# Reading a Nanobody Interface on an ACT Domain Protein

A valine on one of the target's strands lies at the centre of this site, offering both its side chain and its backbone to the binder. The target is an ACT domain-containing protein from a Rhodanobacteraceae bacterium, and the binder is a 122-residue nanobody. Every structure and outcome here is a computed prediction, untested in the laboratory.

Target sequence: MNDNHALGLVLSRSEGALLRLLGTVQRRGFEIAGLTTQPRDADTWIVLMQLNSSRDVQTLKRQVEKLYDVVGFLDTEASPRRMPQLAAVA

Starting nanobody: QVQLQESGGGLVQAGGSLRLSCAKSGRTSSIKVMGWFRQAPGKEREFVAAITKSGGLTNYADSVKGRFTILRDKGMNTAYLQMNSLEPEDTAVYYCAASRSRRVFSDGYDFWGQGTQVTVSS

Modelled complex:
Amino acid sequence: MNDNHALGLVLSRSEGALLRLLGTVQRRGFEIAGLTTQPRDADTWIVLMQLNSSRDVQTLKRQVEKLYDVVGFLDTEASPRRMPQLAAVA
Amino acid sequence: QVQLQESGGGLVQAGGSLRLSCAKSGRTSSIKVMGWFRQAPGKEREFVAAITKSGGLTNYADSVKGRFTILRDKGMNTAYLQMNSLEPEDTAVYYCAASRSRRVFSDGYDFWGQGTQVTVSS
């Protein structure tokens, strides 16, 4: 089954970081149907991707987290149509 | 340079709750992430949860998602682990850890506490 996924993450602004991220996603068999980057702070971006694939997104996330540029994932599991939300601060 | 001190461990019945605290002291300005790990007898230490200094990003091991919540105070001098719906399998020594990296994954922790025992009885 070819599923749609929203994947959000925080990415360092390191040279080449976005290209390395996108390359990993495509090499793992995911079509990038949409891509948004937004500033998060001076050193990081929020990256939001709409992905299509018949492959397991959890396996992709394990590969993506190996990239040193990736700071962490945003919570996107509540709804595919929703923008990811940052975790609550106490 | 950085000292971490856990507290709040103890004995609790299955289904119960505990809150662990970790206070950091010393030269803490470079700390960007606080995390919790645990080690059960005869097992390797495992990642439990992590939170950024800003509190804007967290990560949890799958085995604790939905039951545990990592929190911080406003100054990030204290991190907490709220543990609900405890199971005997959660019995372990829990370690606080701190990282100078921004990553909320299981690697890159520079400083470690001495641990606090959590025992969950059935």

Numbering runs sequentially along each chain, with no antibody scheme. The central valine is target Val71. From the binder's CDR2 loop, Leu57 rests against it. From CDR3, Arg102 and Phe105 do the same, while Val104 makes a backbone-to-backbone hydrogen bond with it. Arg102 also forms salt bridges with target Asp41 and Asp43, and binder Arg103 reaches the target loop around Tyr68.

Each round mutates the template, meaning the best nanobody so far.

## CDR2 and the target's strands

Q: Binder Ser54 grazes target Arg40, and Thr58 grazes target Phe73. Are Ser54 to Asn and Thr58 to Val, together, expected to enhance or reduce affinity?

A: They are expected to do neither, and the template stays. Neither new residue keeps a steady contact, which suggests that the original light touches contribute little.

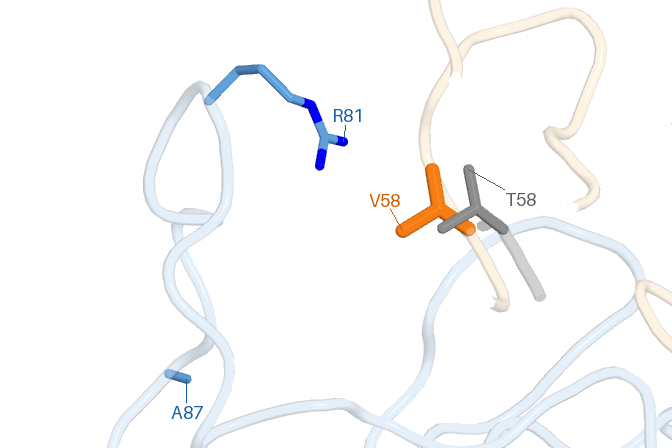
Thr58 to Val, with the old side chain gray, the new one orange, and target Arg81 and Ala87 blue. In every panel, a dashed line is a polar contact in that particular model; only those that persist from model to model count as bonds in the text.

Q: Gly56 brushes target Arg40, while Leu57 lies against target Val10 and Val71. Is the variant with Gly56 to Asn and Leu57 to Met a stronger binder than the template?

A: No, it is predicted to be far weaker, with no reliable placement on the target. Branched leucine may fit the valines better than flexible methionine, or the loop may need its glycine.

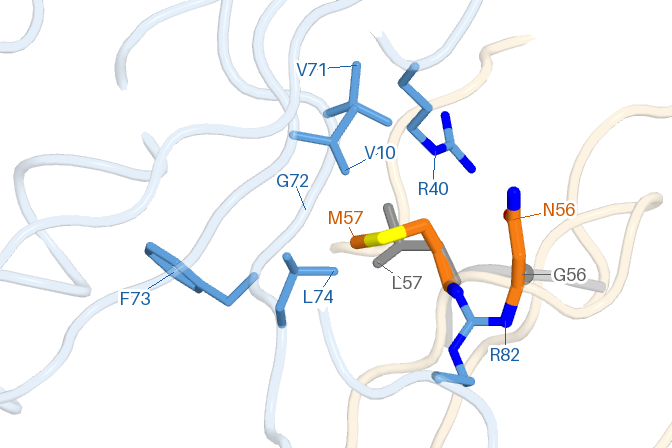
Leu57 to Met and Gly56 to Asn, with target Val10, Arg40 and Val71 among the residues drawn.

Q: Gly55 has no steady contact, unlike Leu57 on the target's valines. Would Gly55 to Ser with Leu57 to Thr likely compromise the binder's hold?

A: Yes, severely, by prediction. No trustworthy complex emerges. Threonine is shorter and more polar than leucine and may leave the valines uncovered, though the lost glycine could also matter.

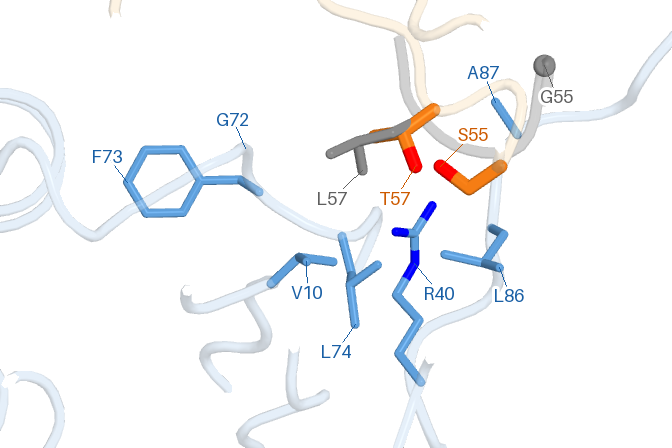
Leu57 to Thr and Gly55 to Ser, overlaid on the earlier pose near target Val10, Arg40 and Phe73.

## CDR3 and the target from Glu65 to Phe73

Q: Arg103 hydrogen-bonds to the backbone of target Glu65, Leu67 and Val70 and leans on Tyr68. Phe105 covers target Glu65 and Val70 through Phe73. After Arg103 to Lys and Phe105 to Leu, does the nanobody bind more or less avidly?

A: Much less avidly, the prediction says, and its position becomes uncertain. Both mutations look conservative, but lysine lacks arginine's fan of hydrogen-bond donors and leucine lacks the broad ring. Either loss could be responsible.

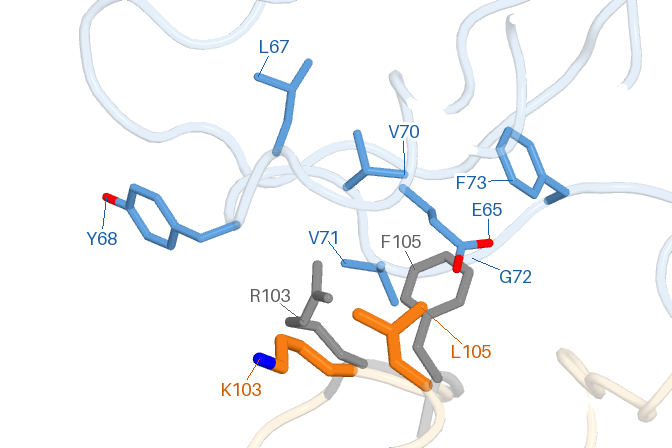
Arg103 to Lys and Phe105 to Leu, overlaid on the earlier pose near target Glu65, Leu67, Tyr68 and Val70 through Phe73.

Q: Lys32, in CDR1, has no steady partner, while Phe105 lies along the target strand bearing Val71. Are Lys32 to Asn and Phe105 to Leu expected to enhance or reduce affinity?

A: They are expected to reduce it greatly, leaving no dependable binding arrangement. With Arg103 intact this time, suspicion falls on the missing ring, although an indirect effect from position 32 remains possible.

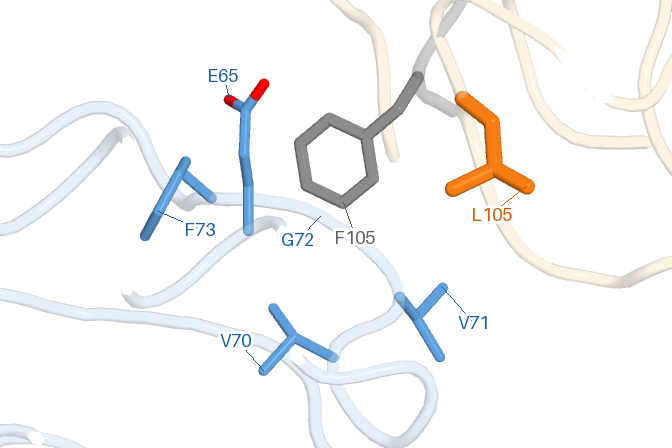
Phe105 to Leu, overlaid on the earlier pose beside target Glu65 and Val70 through Phe73.

Q: Gly56 skims target Arg40, and Arg103 holds the target backbone around Tyr68. Do Gly56 to Leu and Arg103 to Trp make a stronger binder than the template?

A: No, a far weaker one is predicted, and it cannot be placed with confidence. Tryptophan could in principle stack on a tyrosine, but its lone ring NH probably cannot replace arginine's hydrogen bonding. Bulk at position 56 may add to the cost.

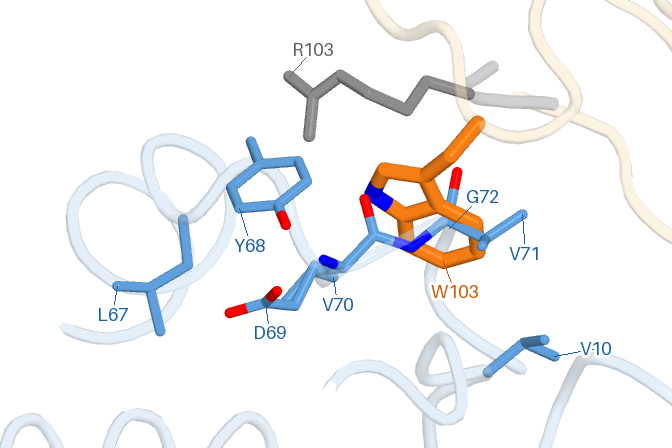
Arg103 to Trp, overlaid on the earlier pose with target Val10 and Leu67 through Gly72.

## Around target Arg40

Q: Thr52 makes no steady contact, and Ser54 only just reaches target Arg40. Would Thr52 to Glu with Ser54 to Gly likely compromise the hold?

A: Unlikely; the hold is predicted to tighten, and this variant becomes the template. Glu52 forms a salt bridge with target Arg40, while Gly54 has no lasting contact. Glutamate brings reach and a negative charge that threonine lacks, making it the likelier cause, though the mutations arrive together.

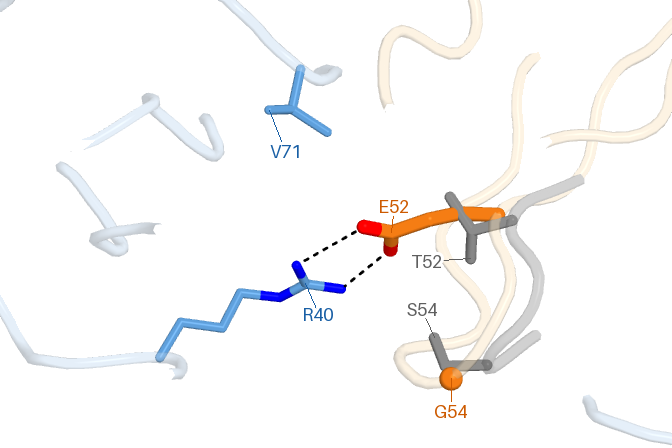
Thr52 to Glu and Ser54 to Gly, with target Arg40 and Val71.

Q: Neither Gly54 nor CDR3's Tyr109 steadily touches the target. After Gly54 to Ser and Tyr109 to Phe, does the nanobody bind more or less avidly?

A: More avidly, as modelled, and both mutations are carried forward. The restored Ser54 again grazes target Arg40, and Phe109, lacking tyrosine's hydroxyl, still has no steady partner. These contacts do not explain the gain.

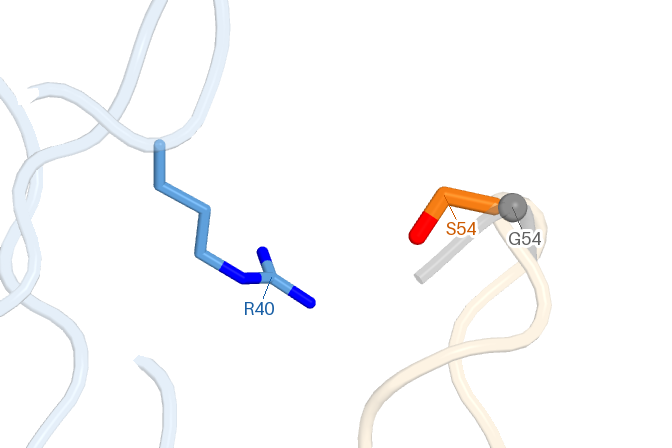
Gly54 to Ser, with target Arg40.

## Both loops around target Val71

Q: Leu57 now rests on target Gly72 as well as Val10 and Val71, and Arg103 still grips the target backbone. Are Leu57 to Phe and Arg103 to Tyr expected to enhance or reduce affinity?

A: A large reduction is expected, with no credible bound structure. A rigid ring may crowd the space that leucine fills, and tyrosine offers neither arginine's charge nor its spread of donors.

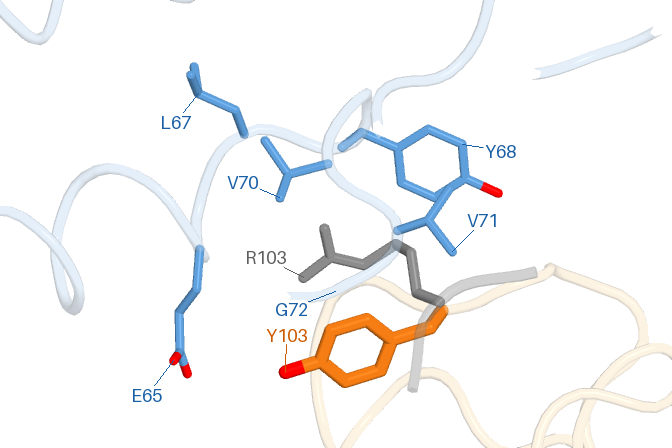
Arg103 to Tyr, overlaid on the earlier pose near target Glu65, Leu67, Tyr68 and Val70.

Q: Glu52 pairs with target Arg40, though it sits near the like charge of target Asp41. Ser54 brushes the same arginine. Is the variant with Glu52 to Ser and Ser54 to Asp a stronger binder than the template?

A: No, it is predicted to be weaker. Ser52 loses the salt bridge, and Asp54 merely grazes target Arg40. It appears that a nearby negative charge is not enough without the reach and direction to pair.

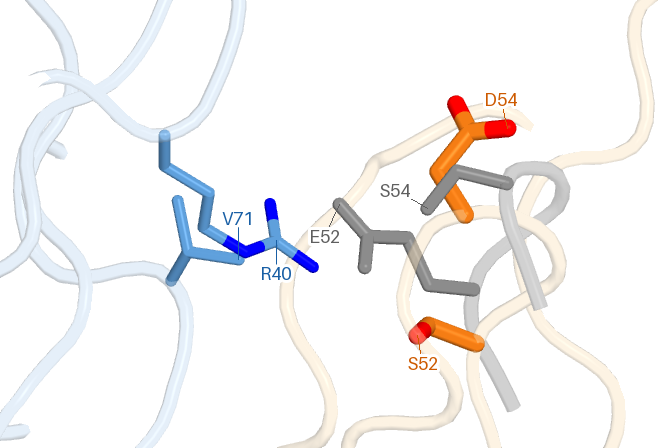
Glu52 to Ser and Ser54 to Asp, with target Arg40 and Val71.

Q: Glu52 bridges to target Arg40. Arg102 lies against target Val71, having lost its starting salt bridges in this template. Would Glu52 to Tyr with Arg102 to Asn likely compromise the hold?

A: Yes, the computed hold is far poorer, and no binding position is convincing. Tyrosine gives up the charge pairing, and asparagine may be too short to cover the valine. Their shares cannot be separated.

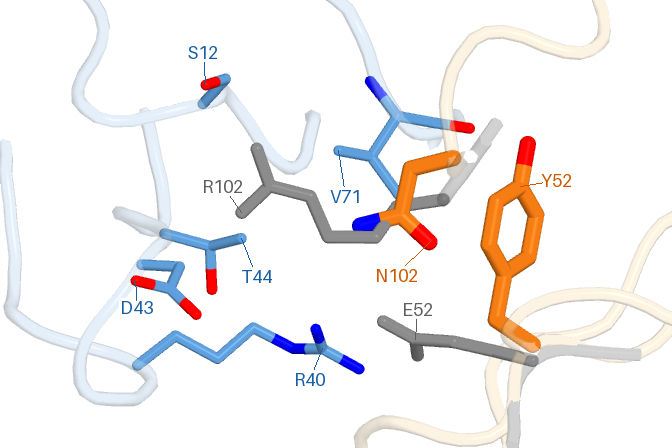
Arg102 to Asn and Glu52 to Tyr, overlaid on the earlier pose near target Arg40, Asp43 and Val71.

Q: Target Arg40 meets Glu52 through a salt bridge and Gly56 through a glancing touch. After Glu52 to Leu and Gly56 to Asp, is binding more or less avid?

A: Far less avid, by prediction. Yet Leu52 settles against target Val71, Asp56 forms a salt bridge with target Arg40, and binder Arg102 regains its bridge to target Asp43. These attractive contacts do not account for the loss. Perhaps replacing glycine strains the loop, which would fit the poor results with asparagine and leucine there.

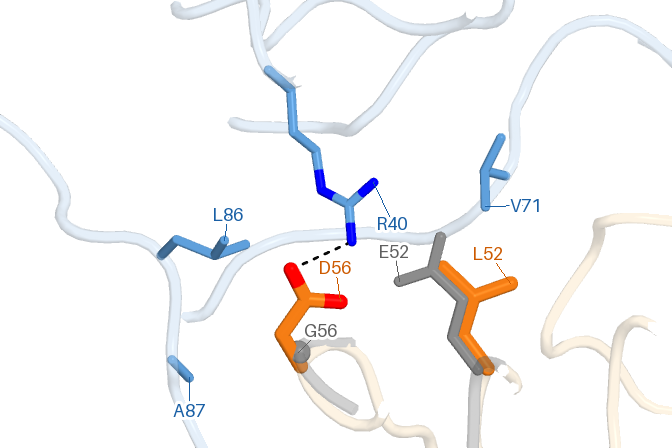
Glu52 to Leu and Gly56 to Asp, with target Arg40, Val71, Leu86 and Ala87.

Q: Leu57 and Phe105 both press on a patch that includes target Val71 and Gly72. Are Leu57 to Met and Phe105 to Ser expected to enhance or reduce affinity?

A: They are expected to reduce it sharply, and the complex is too uncertain to read. Small, polar serine probably gives up most of the ring's packing, while methionine may disturb the rest of the patch.

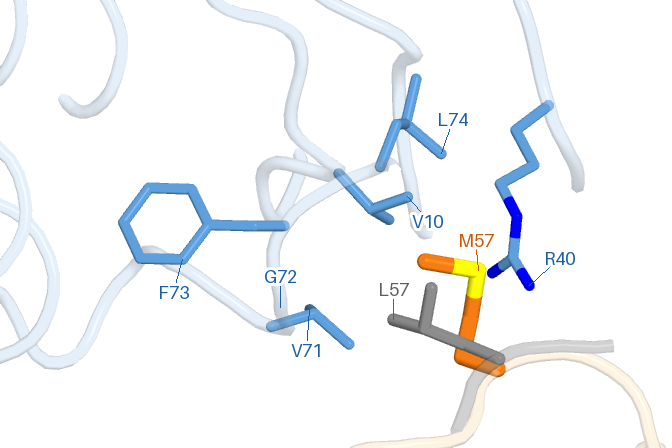
Leu57 to Met, overlaid on the earlier pose with target Val10, Arg40 and Val71 through Leu74.

## The target's helix end and adjoining loop

Q: Arg103 bonds to the target backbone at Glu65, Leu67 and Val70, and Phe105 spans target Glu65 and the nearby strand. Do Arg103 to Tyr and Phe105 to Leu give a stronger binder than the template?

A: No, predicted binding is much weaker, without a reliable docking position. Each substitution has already fared badly in other company, which strengthens the case for the original side chains without isolating either.

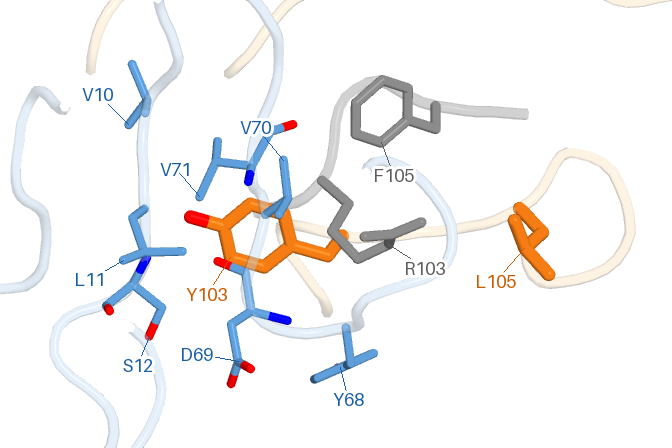
Arg103 to Tyr and Phe105 to Leu, overlaid on the earlier pose with target Val10 through Ser12 and Tyr68 through Val71.

Q: Ser101 lightly touches target Tyr68, and Phe105 covers target Glu65 and Val70 through Phe73. Would Ser101 to Ala with Phe105 to Ile likely compromise the hold?

A: Yes, the modelled hold loosens. The binder shifts, Ala101 has no steady contact, and Ile105 retains only target Glu65. Arg102 also comes away from target Val71. As with leucine, hydrophobicity alone seems a poor substitute for a flat ring.

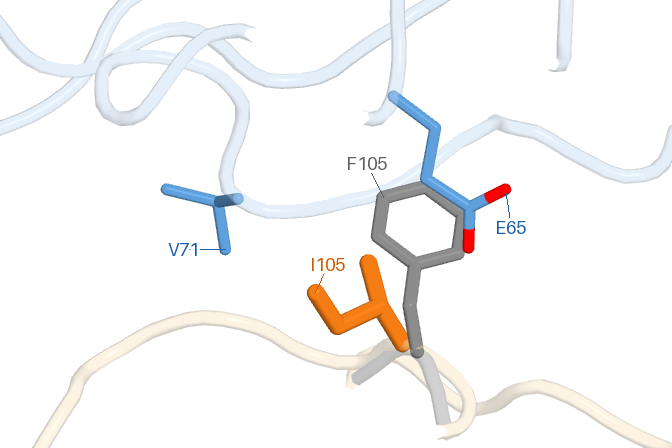
Phe105 to Ile, with the old binder overlaid on the new pose beside target Glu65 and Val71.

Q: Glu52 pairs with target Arg40, and Arg103 engages the target loop around Tyr68. After Glu52 to His and Arg103 to Lys, does the nanobody bind more or less avidly?

A: Much less avidly, as computed, with no clear placement. Histidine cannot supply the negative charge, and lysine probably cannot span the same backbone oxygens as arginine. Either or both may explain the result.

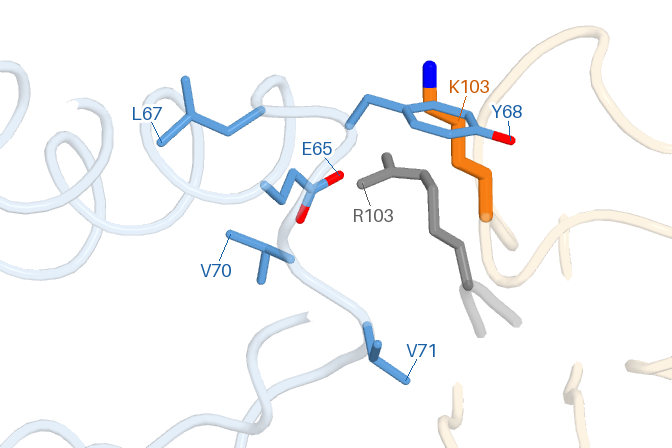
Arg103 to Lys, overlaid on the earlier pose with target Glu65, Leu67, Tyr68, Val70 and Val71.

## The whole interface

The best design overall is: QVQLQESGGGLVQAGGSLRLSCAKSGRTSSIKVMGWFRQAPGKEREFVAAIEKSGGLTNYADSVKGRFTILRDKGMNTAYLQMNSLEPEDTAVYYCAASRSRRVFSDGFDFWGQGTQVTVSS

It carries Thr52 to Glu and Tyr109 to Phe, with position 54 back at serine. It is predicted to bind far better than the starting nanobody, with moderate confidence in the modelled interface.

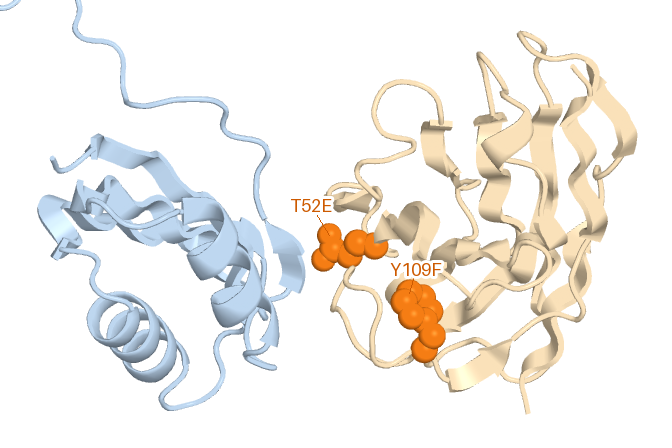
The final complex, with the target pale blue, the binder pale orange, and side chains that differ from the start as orange spheres.

What does this target want from a binder? The predictions favor close packing around target Val71, with leucine at binder position 57, a phenylalanine ring at 105, the long side chain of Arg102, and the backbone hydrogen bond of Val104, which no round mutates. They favor arginine at 103 to bond with the backbone of target Glu65, Leu67 and Val70, and glutamate at 52 to reach target Arg40, despite target Asp41 nearby. Phe109 accompanies a gain but has no clear role at the interface.

Because the mutations come in pairs, these preferences are inferences. The predictions argue against replacing binder Gly56 or Leu57, moving the acid away from position 52, trading Arg103 for lysine or an aromatic residue, and exchanging Phe105 for an aliphatic or small polar side chain.